The starting design is a 94-residue helical minibinder set against a bacterial N-acetyltransferase.

Target sequence: MSFNVTDDHPLPDGYALHVGVPDVAAYCRLRTTSGLTPRSLQAARTGLPNTLYGVHVAHGSDIVGMGRMIGDGALFIHIVDIAVEPAHHGQGIGSAIVGAIMRHIRAVIPAETYVSLMANGGAWRLYERFGFENVFPDARGMATWISAQ

Starting binder sequence: MKKELEKMTIKELHEKSEEIGDEADELAKENGVEIDDKLLDLDFDLAQALSSNGGGGSEEMLEEAYKNLDKEDVVKTVEKMVELFEEFVEEIKQ

In silico complex, binder last:
């Protein structure tokens, strides 16, 4: 069997990928239940409308996966908030989400745009299949959290 | 195998998933093949959620993430990863 990163990643029956970020409550729930750092409702209300492109995956009435990209659409894009509900791991949801984002990028984003992400743990393996490279040692990823007070 | 995994903490399960991913990657490179797609999906779905220091996270933040995870779901994911890894190894031996 071959893995084809440029084609649709069809999801099993019962799953559907939709364009758009999830609602604020579903977003915050998915961050928490997937094991990502929880985010407040207020931060989500402020941040999600600034999404350049987002997708979510439904299983029946439940939202079980999401992903989004932020940026100016021409110079810099950053992929964030990739999450899959643990009960639904291994159904190709993560691949379908990244695939949808990459199909959008290839269709509408200018060729000169720099697209980056932070790969958690072993996630870099899938991202490499989509053409991402580790930029170390030419550059280092740098991050900080802004503290209250 | 499932019984053994059920005795592990989520931290240990996460570490085992990373070991499986690393071993699968090394084996694939040594043999000029790609990691099985289903194994890669499981590895991605679990790893994408867990951060030891992604986005500037601390060990305390990772420990908090572990507390939010459903252990039965994590065990199920890792069990499938073990199964698929063993199949991958068998395929390469042939």
């Amino acid at each position: 069997m071959s893995f084809n990163v440029t084609d649709d990643h069809p999801l099993p029956d019962g799953y559907a990928l939709h364009v758009g970020v999830p609602d604020v409550a579903a977003y915050c729930r998915l961050r928490t239940t997937s094991g990502l750092t929880p985010r407040s409702l207020q931060a989500a209300r402020t941040g999600l409308p600034n999404t350049l492109y987002g997708v979510h995956v439904a299983h029946g009435s439940d939202i079980v996966g999401m992903g989004r990209m932020i940026g100016d659409g021409a110079l810099f894009i950053h992929i964030v908030d990739i999450a899959v509900e643990p009960a639904h791991h291994g159904q190709g949801i993560g691949s379908a989400i990244v695939g949808a984002i990459m199909r959008h990028i290839r269709a509408v984003i200018p060729a000169e745009t720099y697209v980056s992400l932070m790969a958690n743990g072993g996630a870099w393996r899938l991202y490499e299949r989509f053409g991402f490279e580790n930029v170390f040692p030419d550059a280092r990823g740098m991050a900080t959290w802004i503290s209250a007070q | 195998m499932k019984k053994e995994l059920e005795k592990m903490t989520i931290k240990e399960l996460h570490e085992k998933s990373e070991e499986i991913g690393d071993e699968a990657d090394e084996l694939a490179k040594e043999n000029g093949v790609e990691i099985d797609d289903k194994l890669l999906d499981l590895d991605f779905d679990l790893a994408q959620a867990l951060s030891s220091n992604g986005g500037g996270g601390s060990e305390e933040m990772l420990e908090e993430a572990y507390k939010n995870l459903d252990k039965e779901d994590v065990v199920k994911t890792v069990e499938k990863m073990v199964e698929l890894f063993e199949e991958f190894v068998e395929e390469i031996k042939q």

Every structure and every effect on binding described here is computed from a model of the interface, and none is measured.

The binder sits mainly on its third helix. Its Phe44 occupies a largely hydrophobic pocket in the target, Leu40 lies against target Arg125, Leu126 and Arg129, and Asp45 meets the target loop around His89. Acidic binder side chains pair with those arginines, while helices 2, 4 and 5 add contacts around the edges. Each round alters the incumbent, the best binder so far.

## Round 1: Position 44

Could Phe44Leu alter the interaction with the target?

Prediction: Yes, it likely weakens it. Phe44 touches target Ile82, Gly94, Val98, Ala123, Leu126 and Tyr127, whereas leucine falls short of Ile82 and Val98. The smaller side chain probably underfills the pocket, and the starting design remains the incumbent.

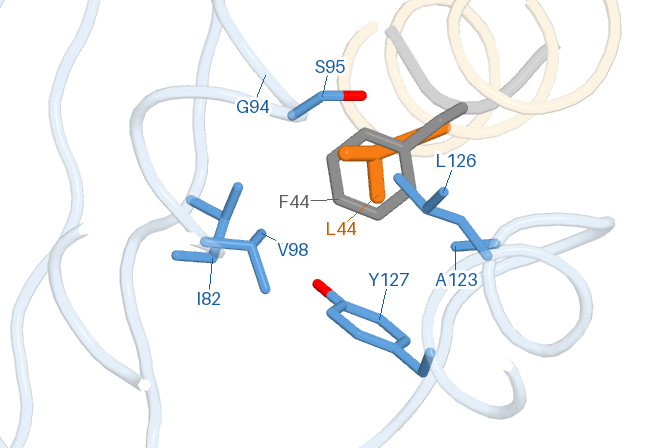
Phe44Leu, with the old side chain gray, the new one orange, and target residues including Ile82, Val98 and Tyr127 blue. Here and below, any dashes link polar atoms that lie close in one sampled model; the text counts only contacts that most of the models share.

## Round 2: Position 40

What does Leu40Glu do to affinity for the target?

Prediction: It lowers it. Glutamate gives up leucine's contact with target Arg125 and forms a salt bridge with Arg129. That arginine loses its bonds to binder Glu34 and the Ile35 backbone, so the new charge may merely compete with existing partners. Leucine stays.

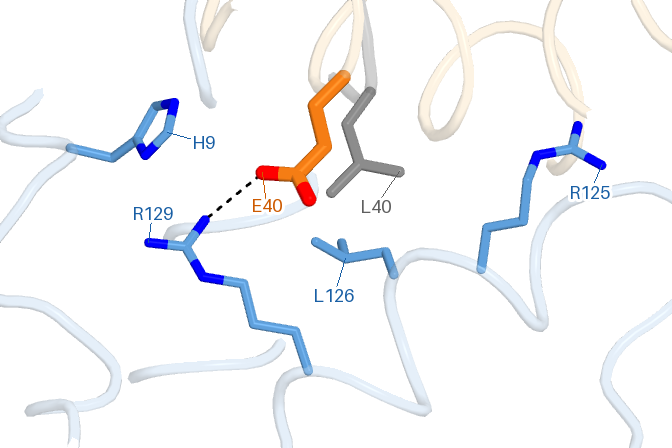
Leu40Glu beside target Arg125, Leu126 and Arg129.

## Round 3: Position 47

How would Ala47Ser change the binder's engagement with the target?

Prediction: It strengthens engagement. Serine rests against target Gly122 and Ala123 as alanine does, and adds a hydrogen bond to the Gly122 backbone. A small hydroxyl seems to suit this close approach to the main chain. Ser47 joins the incumbent.

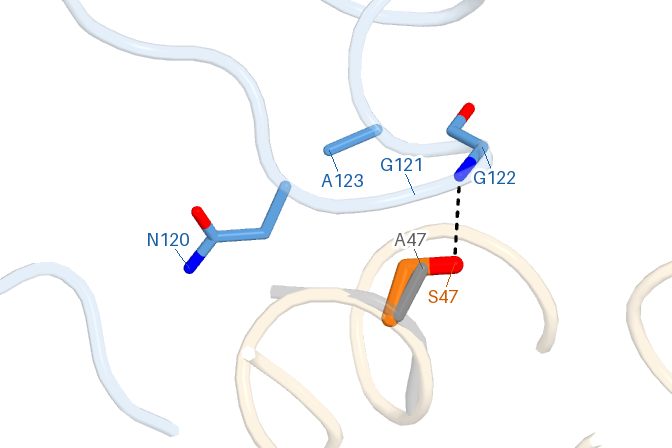
Ala47Ser next to target Asn120, Gly121, Gly122 and Ala123.

## Round 4: Position 44

Following Phe44Met, how does the binder compare with the incumbent?

Prediction: It binds worse. Methionine keeps contact with target Ala123, Leu126 and Tyr127 but loses Ile82, Gly94 and Val98. As with leucine, hydrophobicity alone appears insufficient without the ring's breadth, so Phe44 is retained.

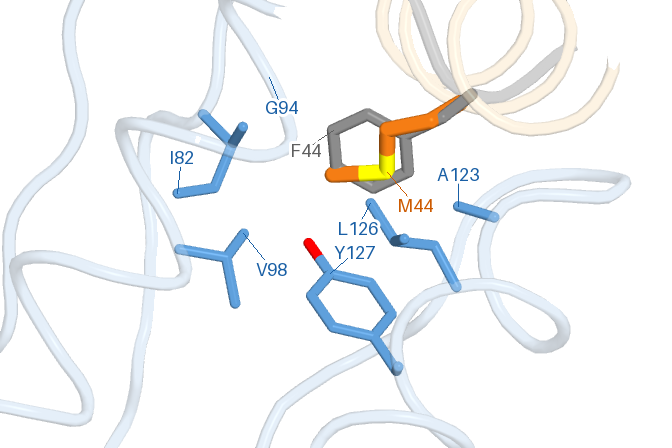
Phe44Met among target Ile82, Gly94, Val98, Ala123, Leu126 and Tyr127.

## Round 5: Position 40

What is the verdict on Leu40Trp: tighter, looser or the same binding?

Prediction: Much looser. Tryptophan still touches target Arg125 and Arg129 but misses Leu126, and the binder's Ile35 backbone loses its hydrogen bond to Arg129. The indole may be too bulky to settle where leucine does. The change is dropped.

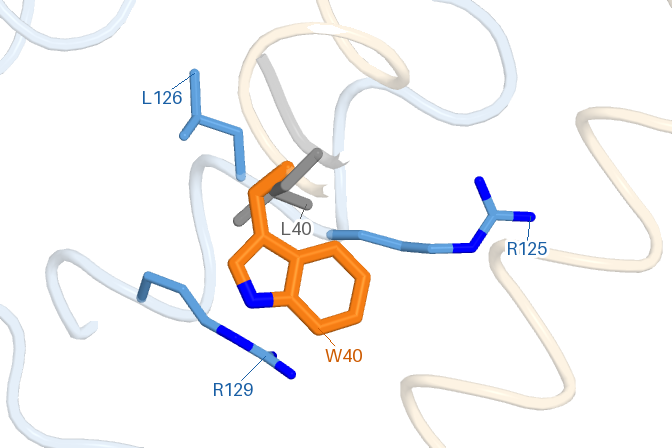
Leu40Trp with target Arg125, Leu126 and Arg129.

## Round 6: Position 48

Could Gln48Phe affect the strength of the interaction?

Prediction: Yes, it should weaken it. Both side chains lean on target Ile82, though neighboring binder Ser47 loses its packing against target Gly122. The contacts explain little beyond a possible local disturbance by the rigid ring. Glutamine remains.

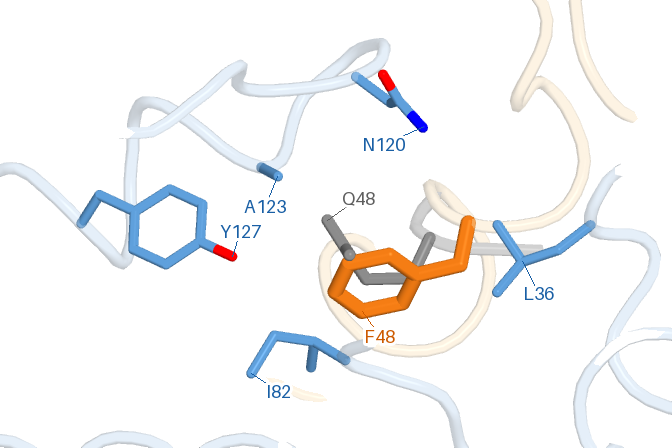
Gln48Phe near target Leu36, Ile82, Asn120 and Tyr127.

## Round 7: Position 49

What effect does Ala49Ser have on affinity?

Prediction: It leaves it about unchanged. Serine preserves alanine's contact with target Ser34, and gains a hydrogen bond to the target Val84 backbone and a main-chain bond with target Leu36. These may only repay the cost of taking polar groups out of water. The incumbent keeps alanine.

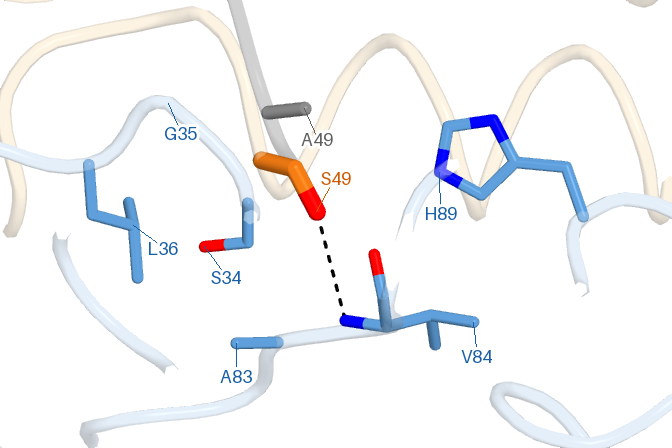
Ala49Ser amid target Ser34, Leu36, Val84 and His89.

## Round 8: Position 40

How would Leu40Phe affect engagement with the target?

Prediction: It weakens engagement greatly. Like tryptophan, phenylalanine lies against target Arg125 and Arg129 but loses Leu126. Binder Asp25 also ends up near the like charge of target Glu128. Aromatic rings appear to fit this site poorly, and leucine holds its place.

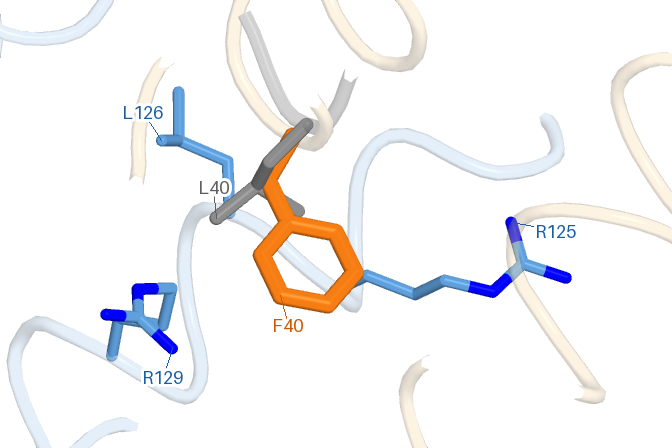
Leu40Phe alongside target Arg125, Leu126 and Arg129.

## Round 9: Position 68

After Asn68Ser, how does binding compare with the incumbent's?

Prediction: It is worse. On helix 4, serine maintains asparagine's contact with target Thr32 and even adds a hydrogen bond to its backbone. The contacts do not account for the decline. Asn68 is kept.

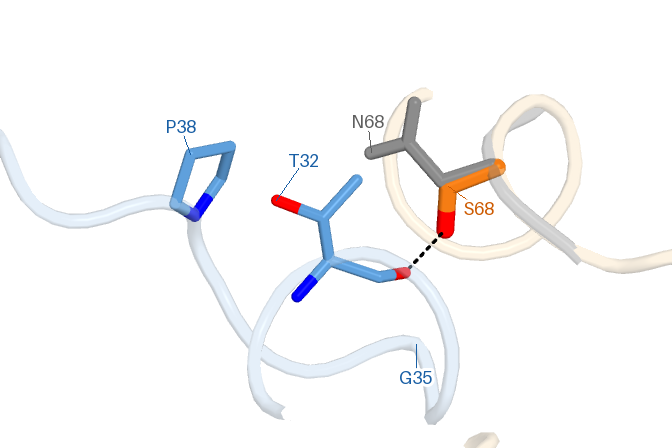
Asn68Ser with target Thr32, Gly35 and Pro38.

## Round 10: Position 25

Does Asp25Ala make binding tighter, looser or the same?

Prediction: Looser. From helix 2, aspartate lies against target Trp124 and Arg125, while alanine only grazes Arg125. Lost reach, and perhaps lost negative charge near the arginine, could explain the cost. Aspartate stays.

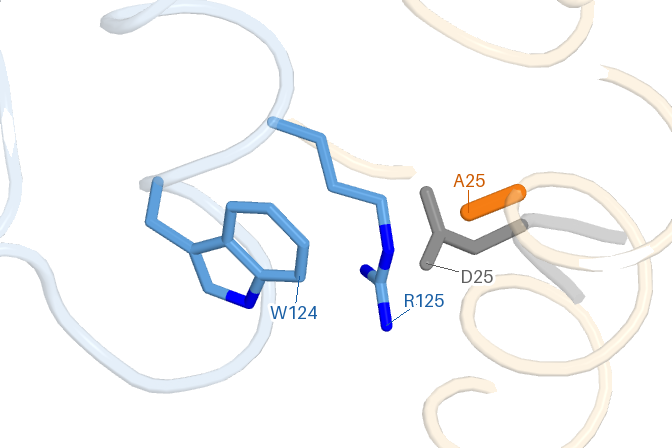
Asp25Ala opposite target Trp124 and Arg125.

## Round 11: Position 41

Could Asp41Met shift the interaction either way?

Prediction: Yes, it likely weakens it sharply. Aspartate's hydrogen bond to target Ser95 gives way to methionine contacts with target Phe3 and His9. That packing seems a poor substitute for the polar bond, and the change is discarded.

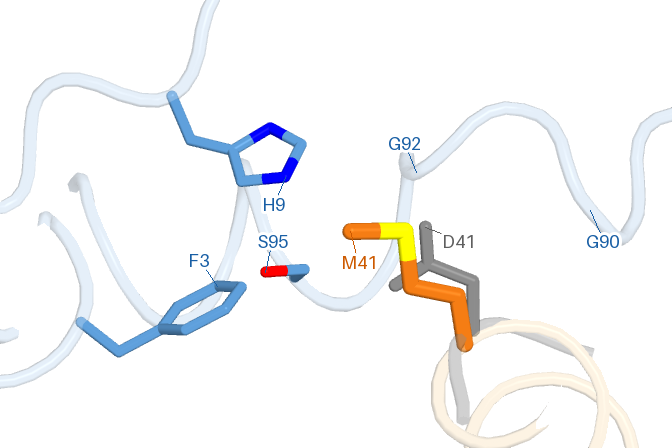
Asp41Met near target Phe3, His9 and Ser95.

## Round 12: Position 45

What does Asp45Leu do to affinity?

Prediction: It reduces it. Leucine still touches target Val84 and His89, but cannot reproduce aspartate's hydrogen bonds to the backbone of target Gly90 and Gly94. This stretch probably offers amide groups that suit a carboxylate. Asp45 remains.

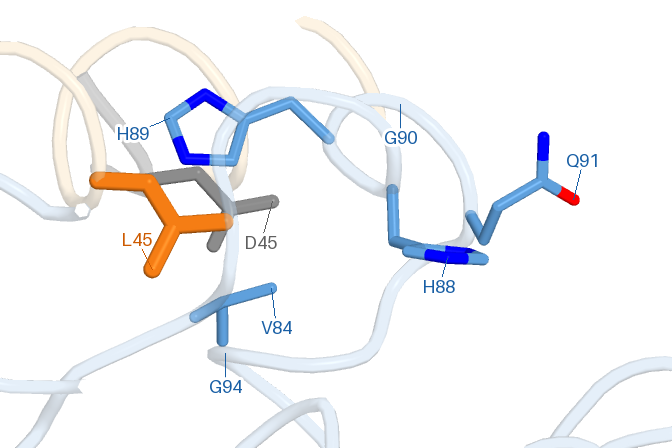
Asp45Leu beside target Val84, His89, Gly90 and Gly94.

## Round 13: Positions 41, 44 and 77

How would Asp41Ser, Phe44Gln and Thr77Val together change engagement?

Prediction: They weaken it severely. In the incumbent, Asp41 hydrogen-bonds to target Ser95, Phe44 fills the pocket, and Thr77 hydrogen-bonds to target His89. The variant cannot be placed reliably on the target, so its contacts are unknown. A polar glutamine in the hydrophobic pocket is a plausible cause, but no single change can be blamed. None is kept.

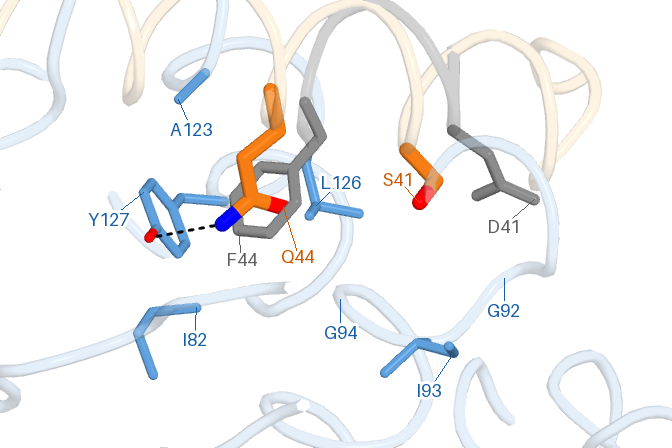
Phe44Gln and Asp41Ser with target Ile82, Gly92, Gly94, Leu126 and Tyr127.

## Round 14: Positions 40, 46 and 51

With Leu40Met, Leu46His and Ser51Leu, how does the binder compare with the incumbent?

Prediction: It binds less well. Met40 retains leucine's target partners, but His46 only brushes target His89, where Leu46 makes firmer contact. Leu51 trades serine's contact with target Asn120 for glancing ones there and at Gly35 and Leu36. Binder Thr77 also loses its hydrogen bond to His89. A slacker fit may be responsible, though the effects cannot be separated. The incumbent stands.

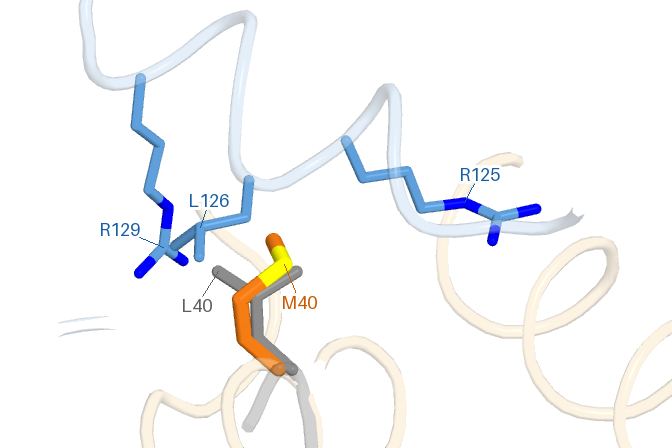
Leu40Met against target Arg125, Leu126 and Arg129.

## Round 15: Positions 34, 49 and 65

What is the verdict on Glu34Leu, Ala49Thr and Ala65Asn: tighter, looser or the same?

Prediction: Tighter. Leu34 replaces a salt bridge to target Arg129 with packing against it. Thr49 keeps alanine's contact with target Ser34 and adds hydrogen bonds to that residue's backbone and to target His89. Asn65 exchanges a contact with target Gly35 for packing and a hydrogen bond at Thr37. The new polar bonds may outweigh the lost charge pair, but credit belongs to the set, and all three changes enter the incumbent.

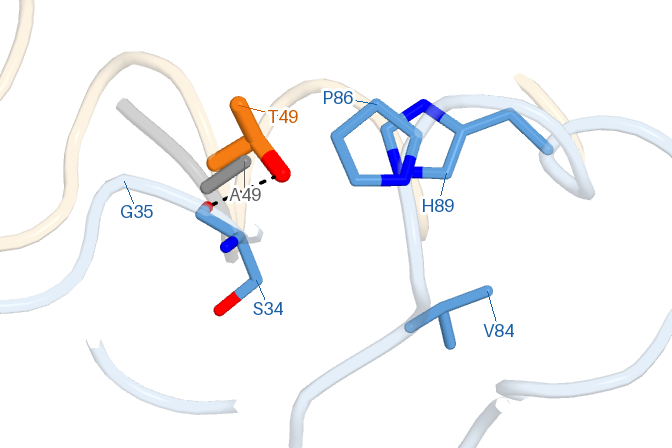
Ala49Thr among target Ser34, Gly35, Val84 and His89.

## Round 16: Positions 34, 41 and 53

Could Leu34Trp, Asp41Tyr and Asn53Thr alter the interaction?

Prediction: Yes, they probably weaken it. Trp34 extends beyond target Arg129 to Met1 and Phe3, and the Thr53 backbone bonds to target Trp145, where asparagine has no steady partner. However, Tyr41 replaces hydrogen bonds to target His9 and Ser95 with packing, and binder Thr49 parts from target His89. Lost polar bonding at position 41 would echo Asp41Met, though it is not isolated here. The set is dropped.

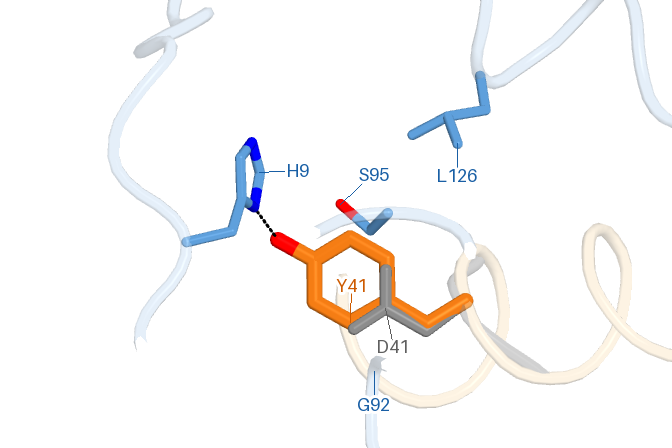
Asp41Tyr with target His9, Gly92, Ser95 and Leu126.

## The resulting design

The best design is the incumbent from round 15, carrying Glu34Leu, Ala47Ser, Ala49Thr and Ala65Asn. It is predicted to bind far better than the start, with a confidently modelled interface.

Final binder sequence: MKKELEKMTIKELHEKSEEIGDEADELAKENGVLIDDKLLDLDFDLSQTLSSNGGGGSEEMLEENYKNLDKEDVVKTVEKMVELFEEFVEEIKQ

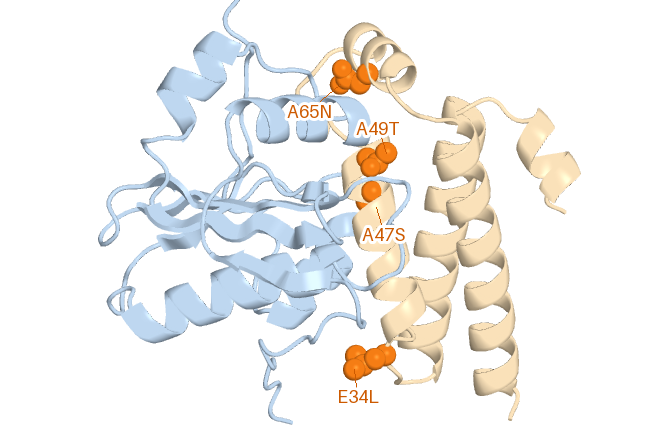
The final complex, with the target pale blue, the binder pale orange, and side chains that differ from the start as orange spheres.

## What does this target want from a binder?

The predictions favor an interface carried by binder helix 3, with phenylalanine at 44 spanning the pocket and leucine at 40 reaching target Leu126. They favor aspartate at 41 for target His9 and Ser95, at 45 for the target backbone at Gly90 and Gly94, and at 25 beside target Arg125.

Around that core, serine at binder position 47 improves predicted binding on its own, while Leu34, Thr49 and Asn65 are supported only as a group. Binder Gln48 and Asn68 both fare better than the replacements tried.

The predictions argue against aromatics or glutamate at 40, smaller side chains at 44, and hydrophobic replacements for those aspartates. An added hydrogen bond is no guarantee of a gain: the serines at 47, 49 and 68 each bond to the target backbone, yet only Ser47 improves modelled binding.